# Designing a minibinder against a YciI family protein

Our target was a YciI family protein from Parvularcula marina, possibly a single domain of it, with this sequence: MKYMLLIAEDEAANPMPSGGPAFEAYMAPWAAYTQKLQEAGAMSSGAPLELSHTAKSVRVRDGGRTVQDGPYTDSKEQLGGFYIIEAGSMEEALNWAAECPGAKTGVVEVRPIPGWAE

We began with this 66-residue minibinder: SRFLYFQLMFEFFSASDDRLKEAYDEVGLEYDPNSKNRSEAFNEFLKEAMKLSDEDIEELIRMMAQ

A model of the two together, with the target as the first chain:
Amino acid sequence: MKYMLLIAEDEAANPMPSGGPAFEAYMAPWAAYTQKLQEAGAMSSGAPLELSHTAKSVRVRDGGRTVQDGPYTDSKEQLGGFYIIEAGSMEEALNWAAECPGAKTGVVEVRPIPGWAE
Amino acid sequence: SRFLYFQLMFEFFSASDDRLKEAYDEVGLEYDPNSKNRSEAFNEFLKEAMKLSDEDIEELIRMMAQ
Repeated sequence: MKYMLLIAEDEAANPMPSGGPAFEAYMAPWAAYTQKLQEAGAMSSGAPLELSHTAKSVRVRDGGRTVQDGPYTDSKEQLGGFYIIEAGSMEEALNWAAECPGAKTGVVEVRPIPGWAE
Repeated sequence: SRFLYFQLMFEFFSASDDRLKEAYDEVGLEYDPNSKNRSEAFNEFLKEAMKLSDEDIEELIRMMAQ
């Protein structure tokens, strides 16, 4: 079964380094985690997102479109990326989420993906 | 931007050997398809990619995504 790992962080508390060895050290755990997922055959997909202030939210009501600047949720931790993984159970998916670098600096929401949506 | 390097990482781990070889040629590295430690290989690739402009990194991403 597939699970989405929705990774959210407090963007002010966990700034990404601008470059150099600090950025290499920042990326290394993410590369190691991604390799681990692939070696286990658990990696299906993943992508980063830009910072939450770049988001726009759209609603359509009575034929009218409205656009809200910023993320639609008013949360301290904001969505920064995701993985889609293959796991045999929710317990296995939670183990993967706990290993994610983002679980230490933020939160990883684990959401099952129905088999017919795969 | 900062998101480009994460996107580069995801494409690196998804790319075929042929796409990776092309990307390695662009950064002046020799691609080893038998490497056992792809996260370490990515870290070395990243070090070279970080010397490039954002536009060149975007081209690497497109190259690997094919």

The site spanned a target helix running from F23 to Q38, strand residues including G46, A47, P48 and Y83, and loops carrying M16 to G20, M43, L49 and E50. The binder's first helix met this largely nonpolar surface with several phenylalanines, while its third helix lay along the target's helix.

Every structure and binding outcome here was computed, with no measured affinity behind it. A script chose the substitutions, and each candidate was built on and compared with the best design so far, the current lead.

## 1. F10L and F13L

In silico, the affinity of the candidate with F10L and F13L declined sharply relative to the starting design. Both positions lie in the binder's first helix. F10 had rested against the target's M43, G46, A47, P48 and Y83, and F13 against its A31, T34, Q35 and Q38. With the leucines, no reliable bound arrangement emerged. Shrinking both side chains perhaps removed too much nonpolar surface, though we could not blame either alone.

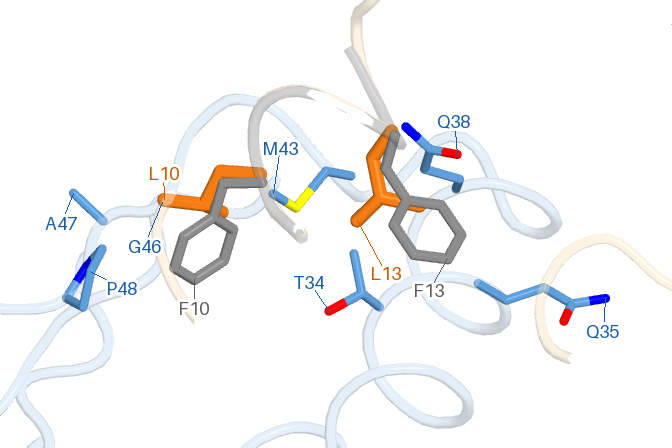
F10L and F13L laid onto the earlier pose near target T34, Q38, M43 and P48, with old side chains gray, new ones orange and target residues blue. Throughout, dashed lines are the polar contacts of just the one model drawn; the text counts only contacts that most of the models share.

## 2. R38A

The binder with R38A was predicted to match the current lead. This third-helix arginine had only grazed the target's Q35, and alanine settled against the same residue. The long, charged side chain apparently added little, and the starting design stayed in place.

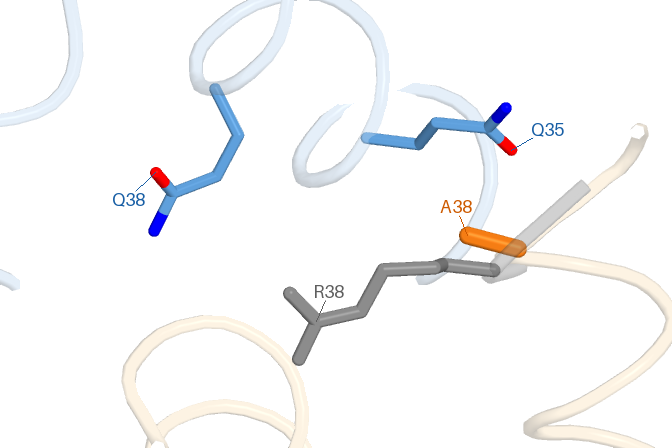
R38A beside the target's Q35 and Q38.

## 3. N43I

With N43I, the binder was predicted to grip the target far better. In the third helix, asparagine had touched the target's A28, whereas isoleucine reached M27 as well. Farther away, the binder's R2 gained contact with target S18 and F23, and its F3 with target L49. Taking a polar amide off a nonpolar patch may have helped, as may the changes elsewhere. This became the current lead.

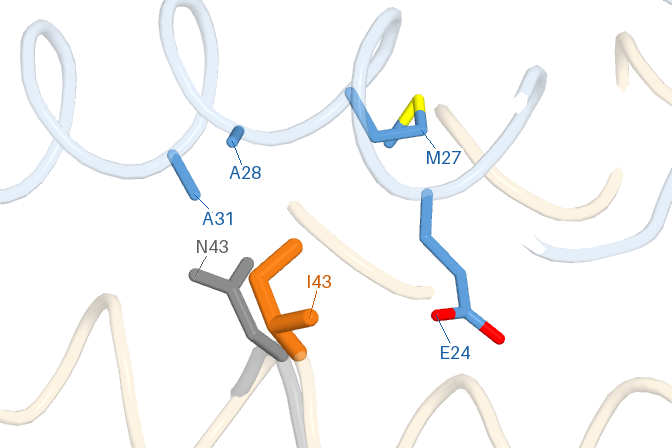
N43I with the target's E24, M27, A28 and A31.

## 4. S39A

The S39A candidate's computed affinity seemed the same as the current lead's. Alanine, in the third helix, kept serine's packing against the target's A31, A32 and Q35, along with the backbone hydrogen bond to Q35. Only the side-chain hydrogen bond disappeared, so that bond was probably worth little. We retained serine.

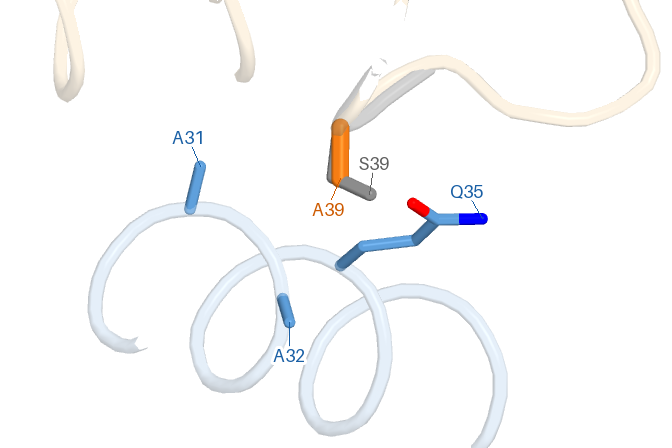
S39A facing the target's A31, A32 and Q35.

## 5. F10L and F45L

In silico, the candidate combining F10L and F45L was on par with the current lead. Leucine at binder position 10 still met the target's G46 and A47, but let go of M43, P48 and Y83. Position 45, in the third helix, had no lasting target contact either way. So leucine at 10 could be tolerated, at least in this setting with F13 intact. Neither substitution was kept.

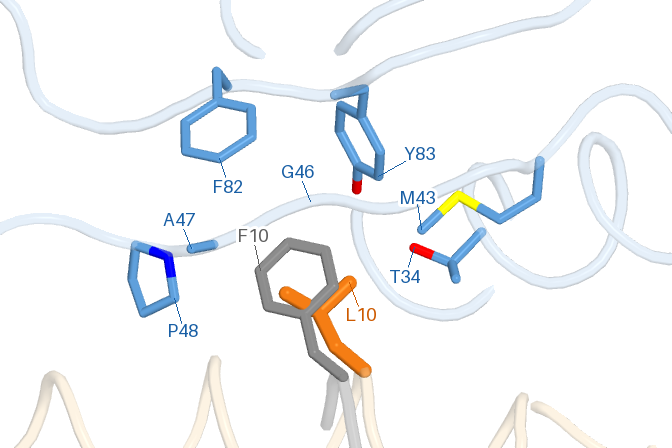
F10L with the target's M43, G46, A47, P48 and Y83.

## 6. F6S

The binder with F6S was predicted to underperform the current lead by a wide margin. From the first helix, F6 had nestled among the target's M16, Y26, M27, W30 and P48. With serine, the binder could not be placed with any certainty. A small polar residue presumably left this hydrophobic pocket unfilled.

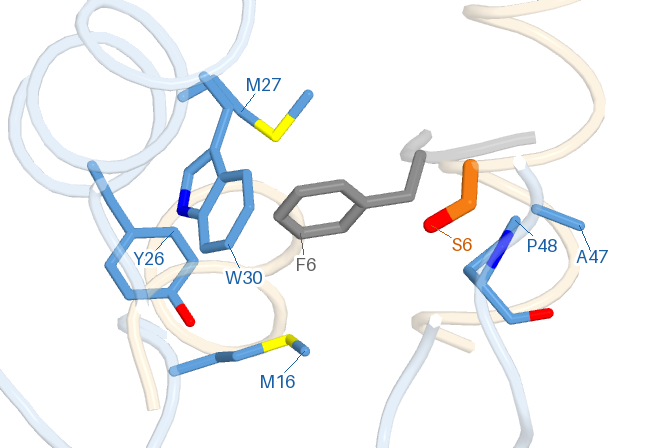
F6S laid onto the earlier pose, among the target's M16, Y26, M27, W30 and P48.

## 7. R2E

With R2E, the modelled grip on the target was far worse. At the start of the first helix, arginine had stretched along the target's M16, S18 and F23, while glutamate found no stable partner. The binder's M50 also lost target G20. Glutamate is shorter and oppositely charged, so lost reach, the reversed charge or both could have been responsible.

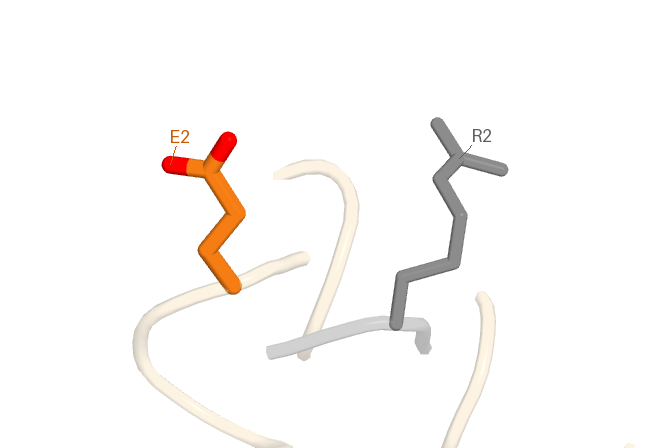
R2E with the old binder laid onto the new pose, where no target residue is near enough to be drawn.

## 8. S39D and K47H

With S39D and K47H together, predicted affinity appeared much lower than the current lead's. In the third helix, S39 had sat against the target's A31, A32 and Q35, and K47 against its E24. The candidate yielded no trustworthy pose. A carboxylate beside those alanines could be costly, as could removing a positive charge near E24, but the pair did not separate these ideas.

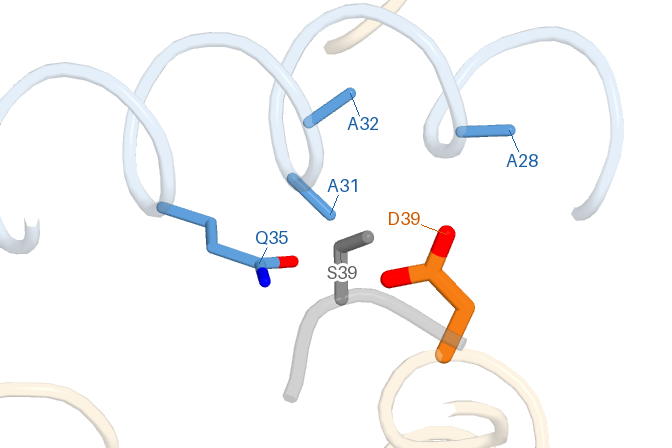
S39D laid onto the earlier pose, near the target's A28, A31, A32 and Q35.

## 9. F13M and M50Q

In silico, affinity improved over the current lead with F13M and M50Q. Methionine at binder position 13 kept the target's A31 and T34 but gave up Q35 and Q38. At position 50, in the third helix, methionine had lain against target G20 and F23. Glutamine stayed on F23 and formed hydrogen bonds to the G20 backbone and to E24. The binder's F10 also picked up target T34.

An amide plausibly suited that partly polar edge of the site, although neither substitution could claim the credit alone. Both went into the new lead.

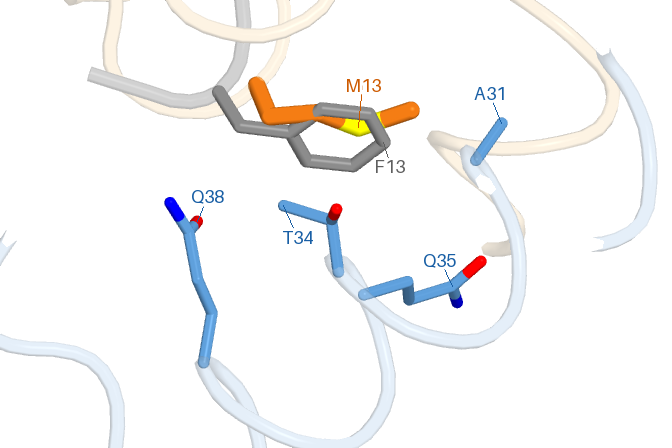
F13M with the target's A31, T34, Q35 and Q38.

## 10. F6Y

The binder with F6Y was expected to underperform the current lead. Tyrosine preserved the packing against the target's M16, M27, W30 and P48, and traded packing on Y26 for a hydrogen bond to it. Meanwhile, the binder's F42 lost target M27. Notice that an added hydrogen bond need not pay for burying a hydroxyl. Taken with serine, this suggested a pocket that preferred a large, wholly nonpolar side chain.

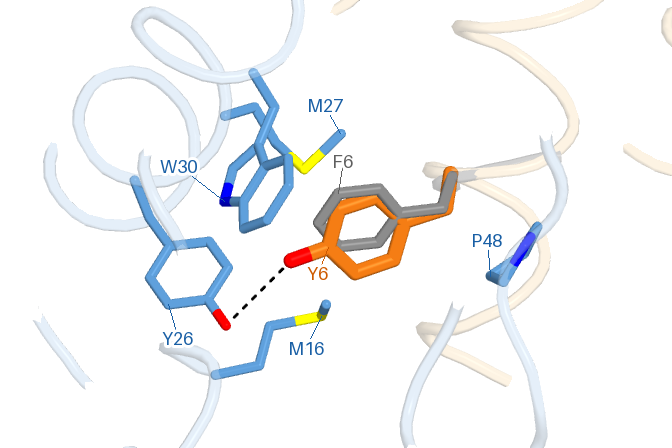
F6Y among the target's M16, Y26, M27, W30 and P48.

## 11. F10A

With F10A, the binder was predicted to hold the target less well. Phenylalanine had covered the target's T34, M43, G46, A47, P48 and Y83, whereas alanine merely brushed Q38. The binder's M9 and M13 gained contact with target T34 and Q35, respectively, evidently without making up the loss. Since leucine had once been tolerated here, nonpolar bulk may have mattered more than the ring itself.

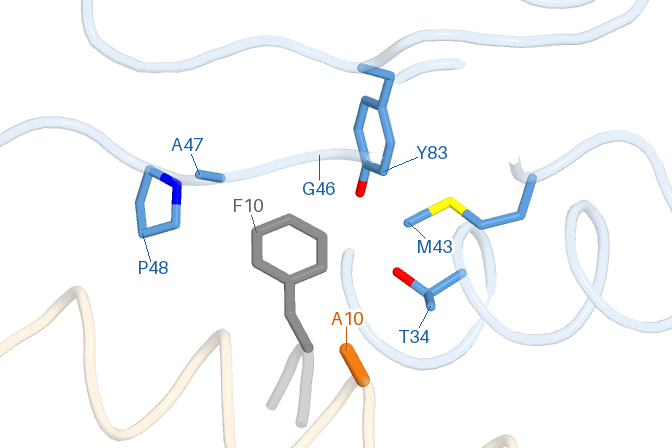
F10A with the target's T34, M43, G46, A47, P48 and Y83.

## 12. I43G

The I43G candidate's predicted affinity looked the same as the current lead's. Glycine gave up isoleucine's packing on the target's M27 and A28. Other contacts shifted too: the binder's R2 gained a hydrogen bond to the target's L49 backbone and its N37 one to target Q35, while its F6 lost target M16.

These changes may have offset one another, or the earlier gain may have owed more to removing asparagine than to adding isoleucine. The contacts did not settle it, and isoleucine stayed.

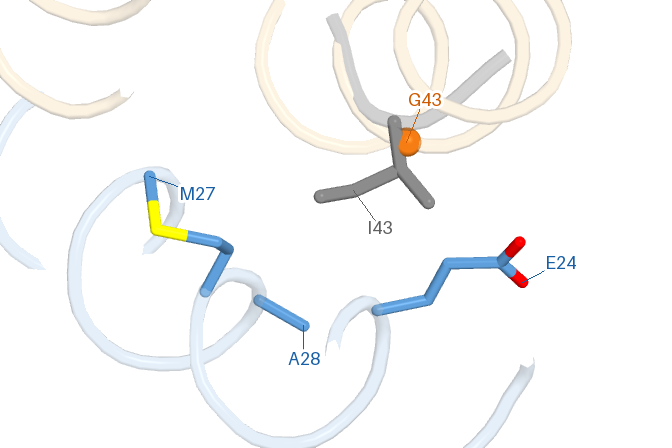
I43G beside the target's E24, M27 and A28.

## 13. S39K

In silico, the S39K candidate's affinity declined relative to the current lead. Lysine kept the target's A31 and Q35 and added A32, but lost serine's side-chain hydrogen bond to Q35. Alanine had lost that bond at no apparent cost, so a likelier explanation was that a long, charged residue fitted poorly where the helices met.

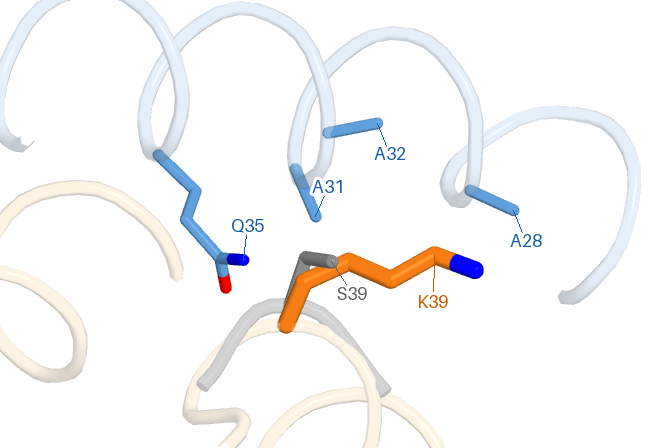
S39K facing the target's A28, A31, A32 and Q35.

## 14. F3R

The binder with F3R was predicted to outbind the current lead. This first-helix phenylalanine had leaned on the target's P48 and E50. Arginine lay against M16 and E50 and made hydrogen bonds to the backbones of L49 and G80. Next door, the binder's R2 gained a hydrogen bond to the target's S18 backbone. Arginine's donors likely suited exposed backbone carbonyls, and its charge the acidic E50. We carried F3R forward.

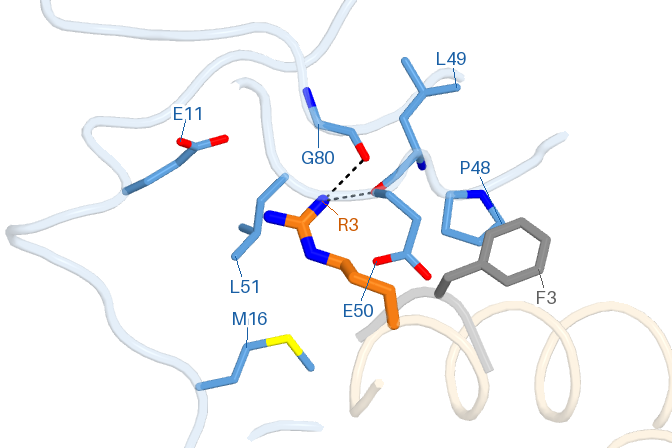
F3R with the target's M16, P48, L49, E50 and G80.

## 15. K47S

With K47S, the computed grip on the target was about the same. The third-helix lysine had rested against the target's E24, and serine formed a hydrogen bond to it instead. A positive charge thus seemed dispensable here, and the lead kept its lysine.

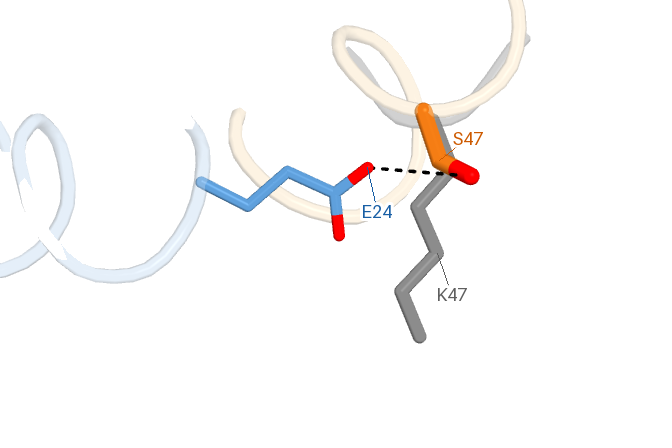
K47S beside the target's E24.

## 16. S1A and R3E

The candidate carrying S1A and R3E seemed, in the prediction, to have lower affinity than the current lead. At the binder's N-terminus, alanine lost serine's hydrogen bond to the target's E50. Glutamate at position 3 packed against target P48 and E50, putting like charges close together, and lacked arginine's bonds to the L49 and G80 backbones. The binder's R2 also came away from target S18 and F23. Repulsion was a reasonable suspect, but either substitution could have contributed.

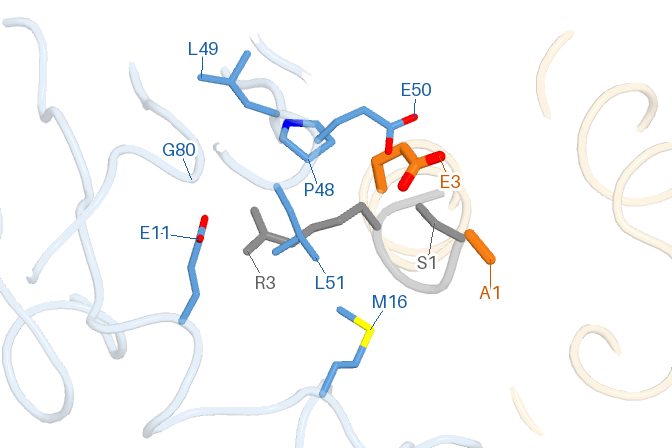
R3E and S1A with the target's M16, P48, L49, E50 and G80.

## 17. F10H and Q50K

In silico, affinity fell far below the current lead's with F10H and Q50K. Of phenylalanine's target partners, histidine retained only G46 and Y83. Lysine at binder position 50 stayed on target F23 and formed a salt bridge with E24, but lost the hydrogen bond to the G20 backbone. Again the binder's R2 left target S18 and F23. A polar ring on a nonpolar patch may have hurt, though its share was unknown, and the salt bridge did not rescue the pair.

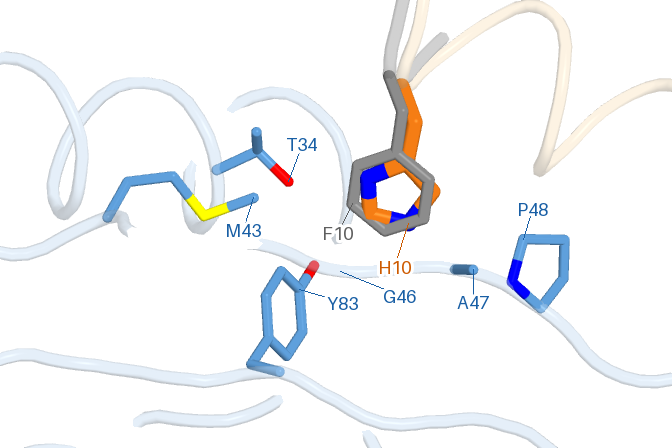
F10H with the target's T34, M43, G46, P48 and Y83.

## 18. R2Q and N37I

The binder with R2Q and N37I was predicted to fall far short of the current lead. Arginine had packed along the target's M16, S18 and F23 and bonded to the S18 backbone, while glutamine scarcely reached S18. In the loop before the binder's third helix, N37 had skimmed target Q35, but isoleucine met E24 because the binder had adopted a different pose. The result echoed R2E, although N37I could also have driven the move.

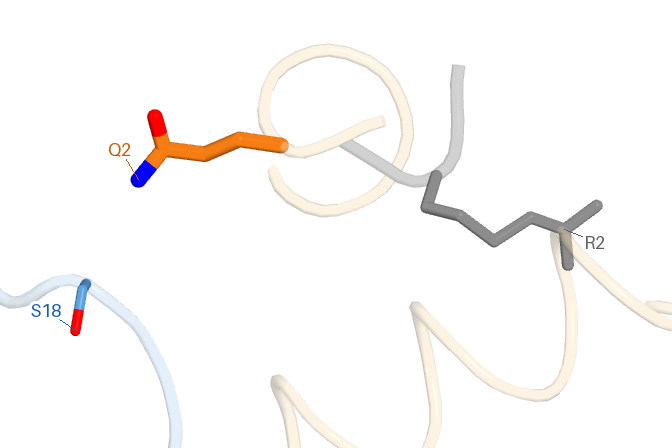
R2Q near the target's S18, with the old binder laid onto the new pose.

## 19. S1A

With S1A alone, the binder was predicted to grip the target worse. The terminal serine had made a hydrogen bond to the target's E50, which alanine hardly touched, so that bond probably mattered. This also meant that the earlier decline with S1A and R3E could not simply be assigned to glutamate. Serine stayed.

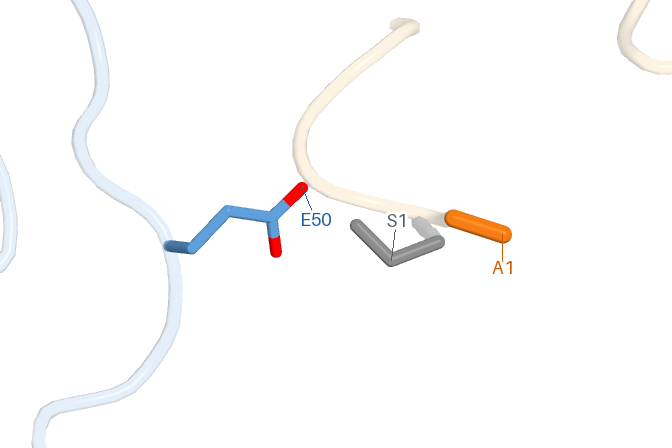
S1A beside the target's E50.

## What this target wants from a binder

The best design overall was candidate 14, carrying F3R, F13M, N43I and M50Q. It had a confidently modelled interface and was predicted to bind far better than the starting design.

Its sequence was: SRRLYFQLMFEFMSASDDRLKEAYDEVGLEYDPNSKNRSEAFIEFLKEAQKLSDEDIEELIRMMAQ

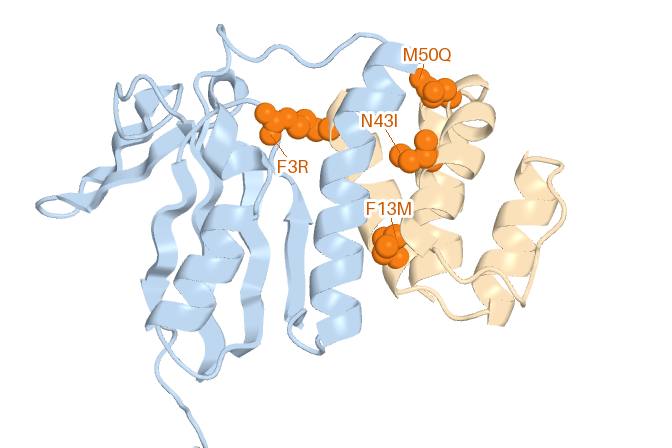
The whole final complex, with the target pale blue, the binder pale orange and the side chains that differ from the start as orange spheres.

The predictions favored a nonpolar center on the binder's first helix. Phenylalanine was preferred at position 6, in the pocket around target Y26, M27 and W30, where even an added hydroxyl was unwelcome. Position 10 called for nonpolar bulk over target G46, A47 and P48, with leucine tolerated in one setting.

Around that center, they favored hydrogen-bond donors: serine at binder position 1 for target E50, arginine at 2 for the S18 loop, and arginine at 3 for the L49 and G80 backbones. Methionine at 13 and glutamine at 50 were supported only as a pair.

On the binder's third helix, position 39 appeared to want something small and uncharged. Isoleucine beat asparagine at 43, though glycine later matched it, and positions 38 and 47 each accepted a much smaller residue.

The predictions argued against polar or tiny side chains in the center, acidic residues near the N-terminus, most clearly at position 2, and charge at position 39. They also cautioned against trusting a new hydrogen bond or salt bridge without asking what it had displaced.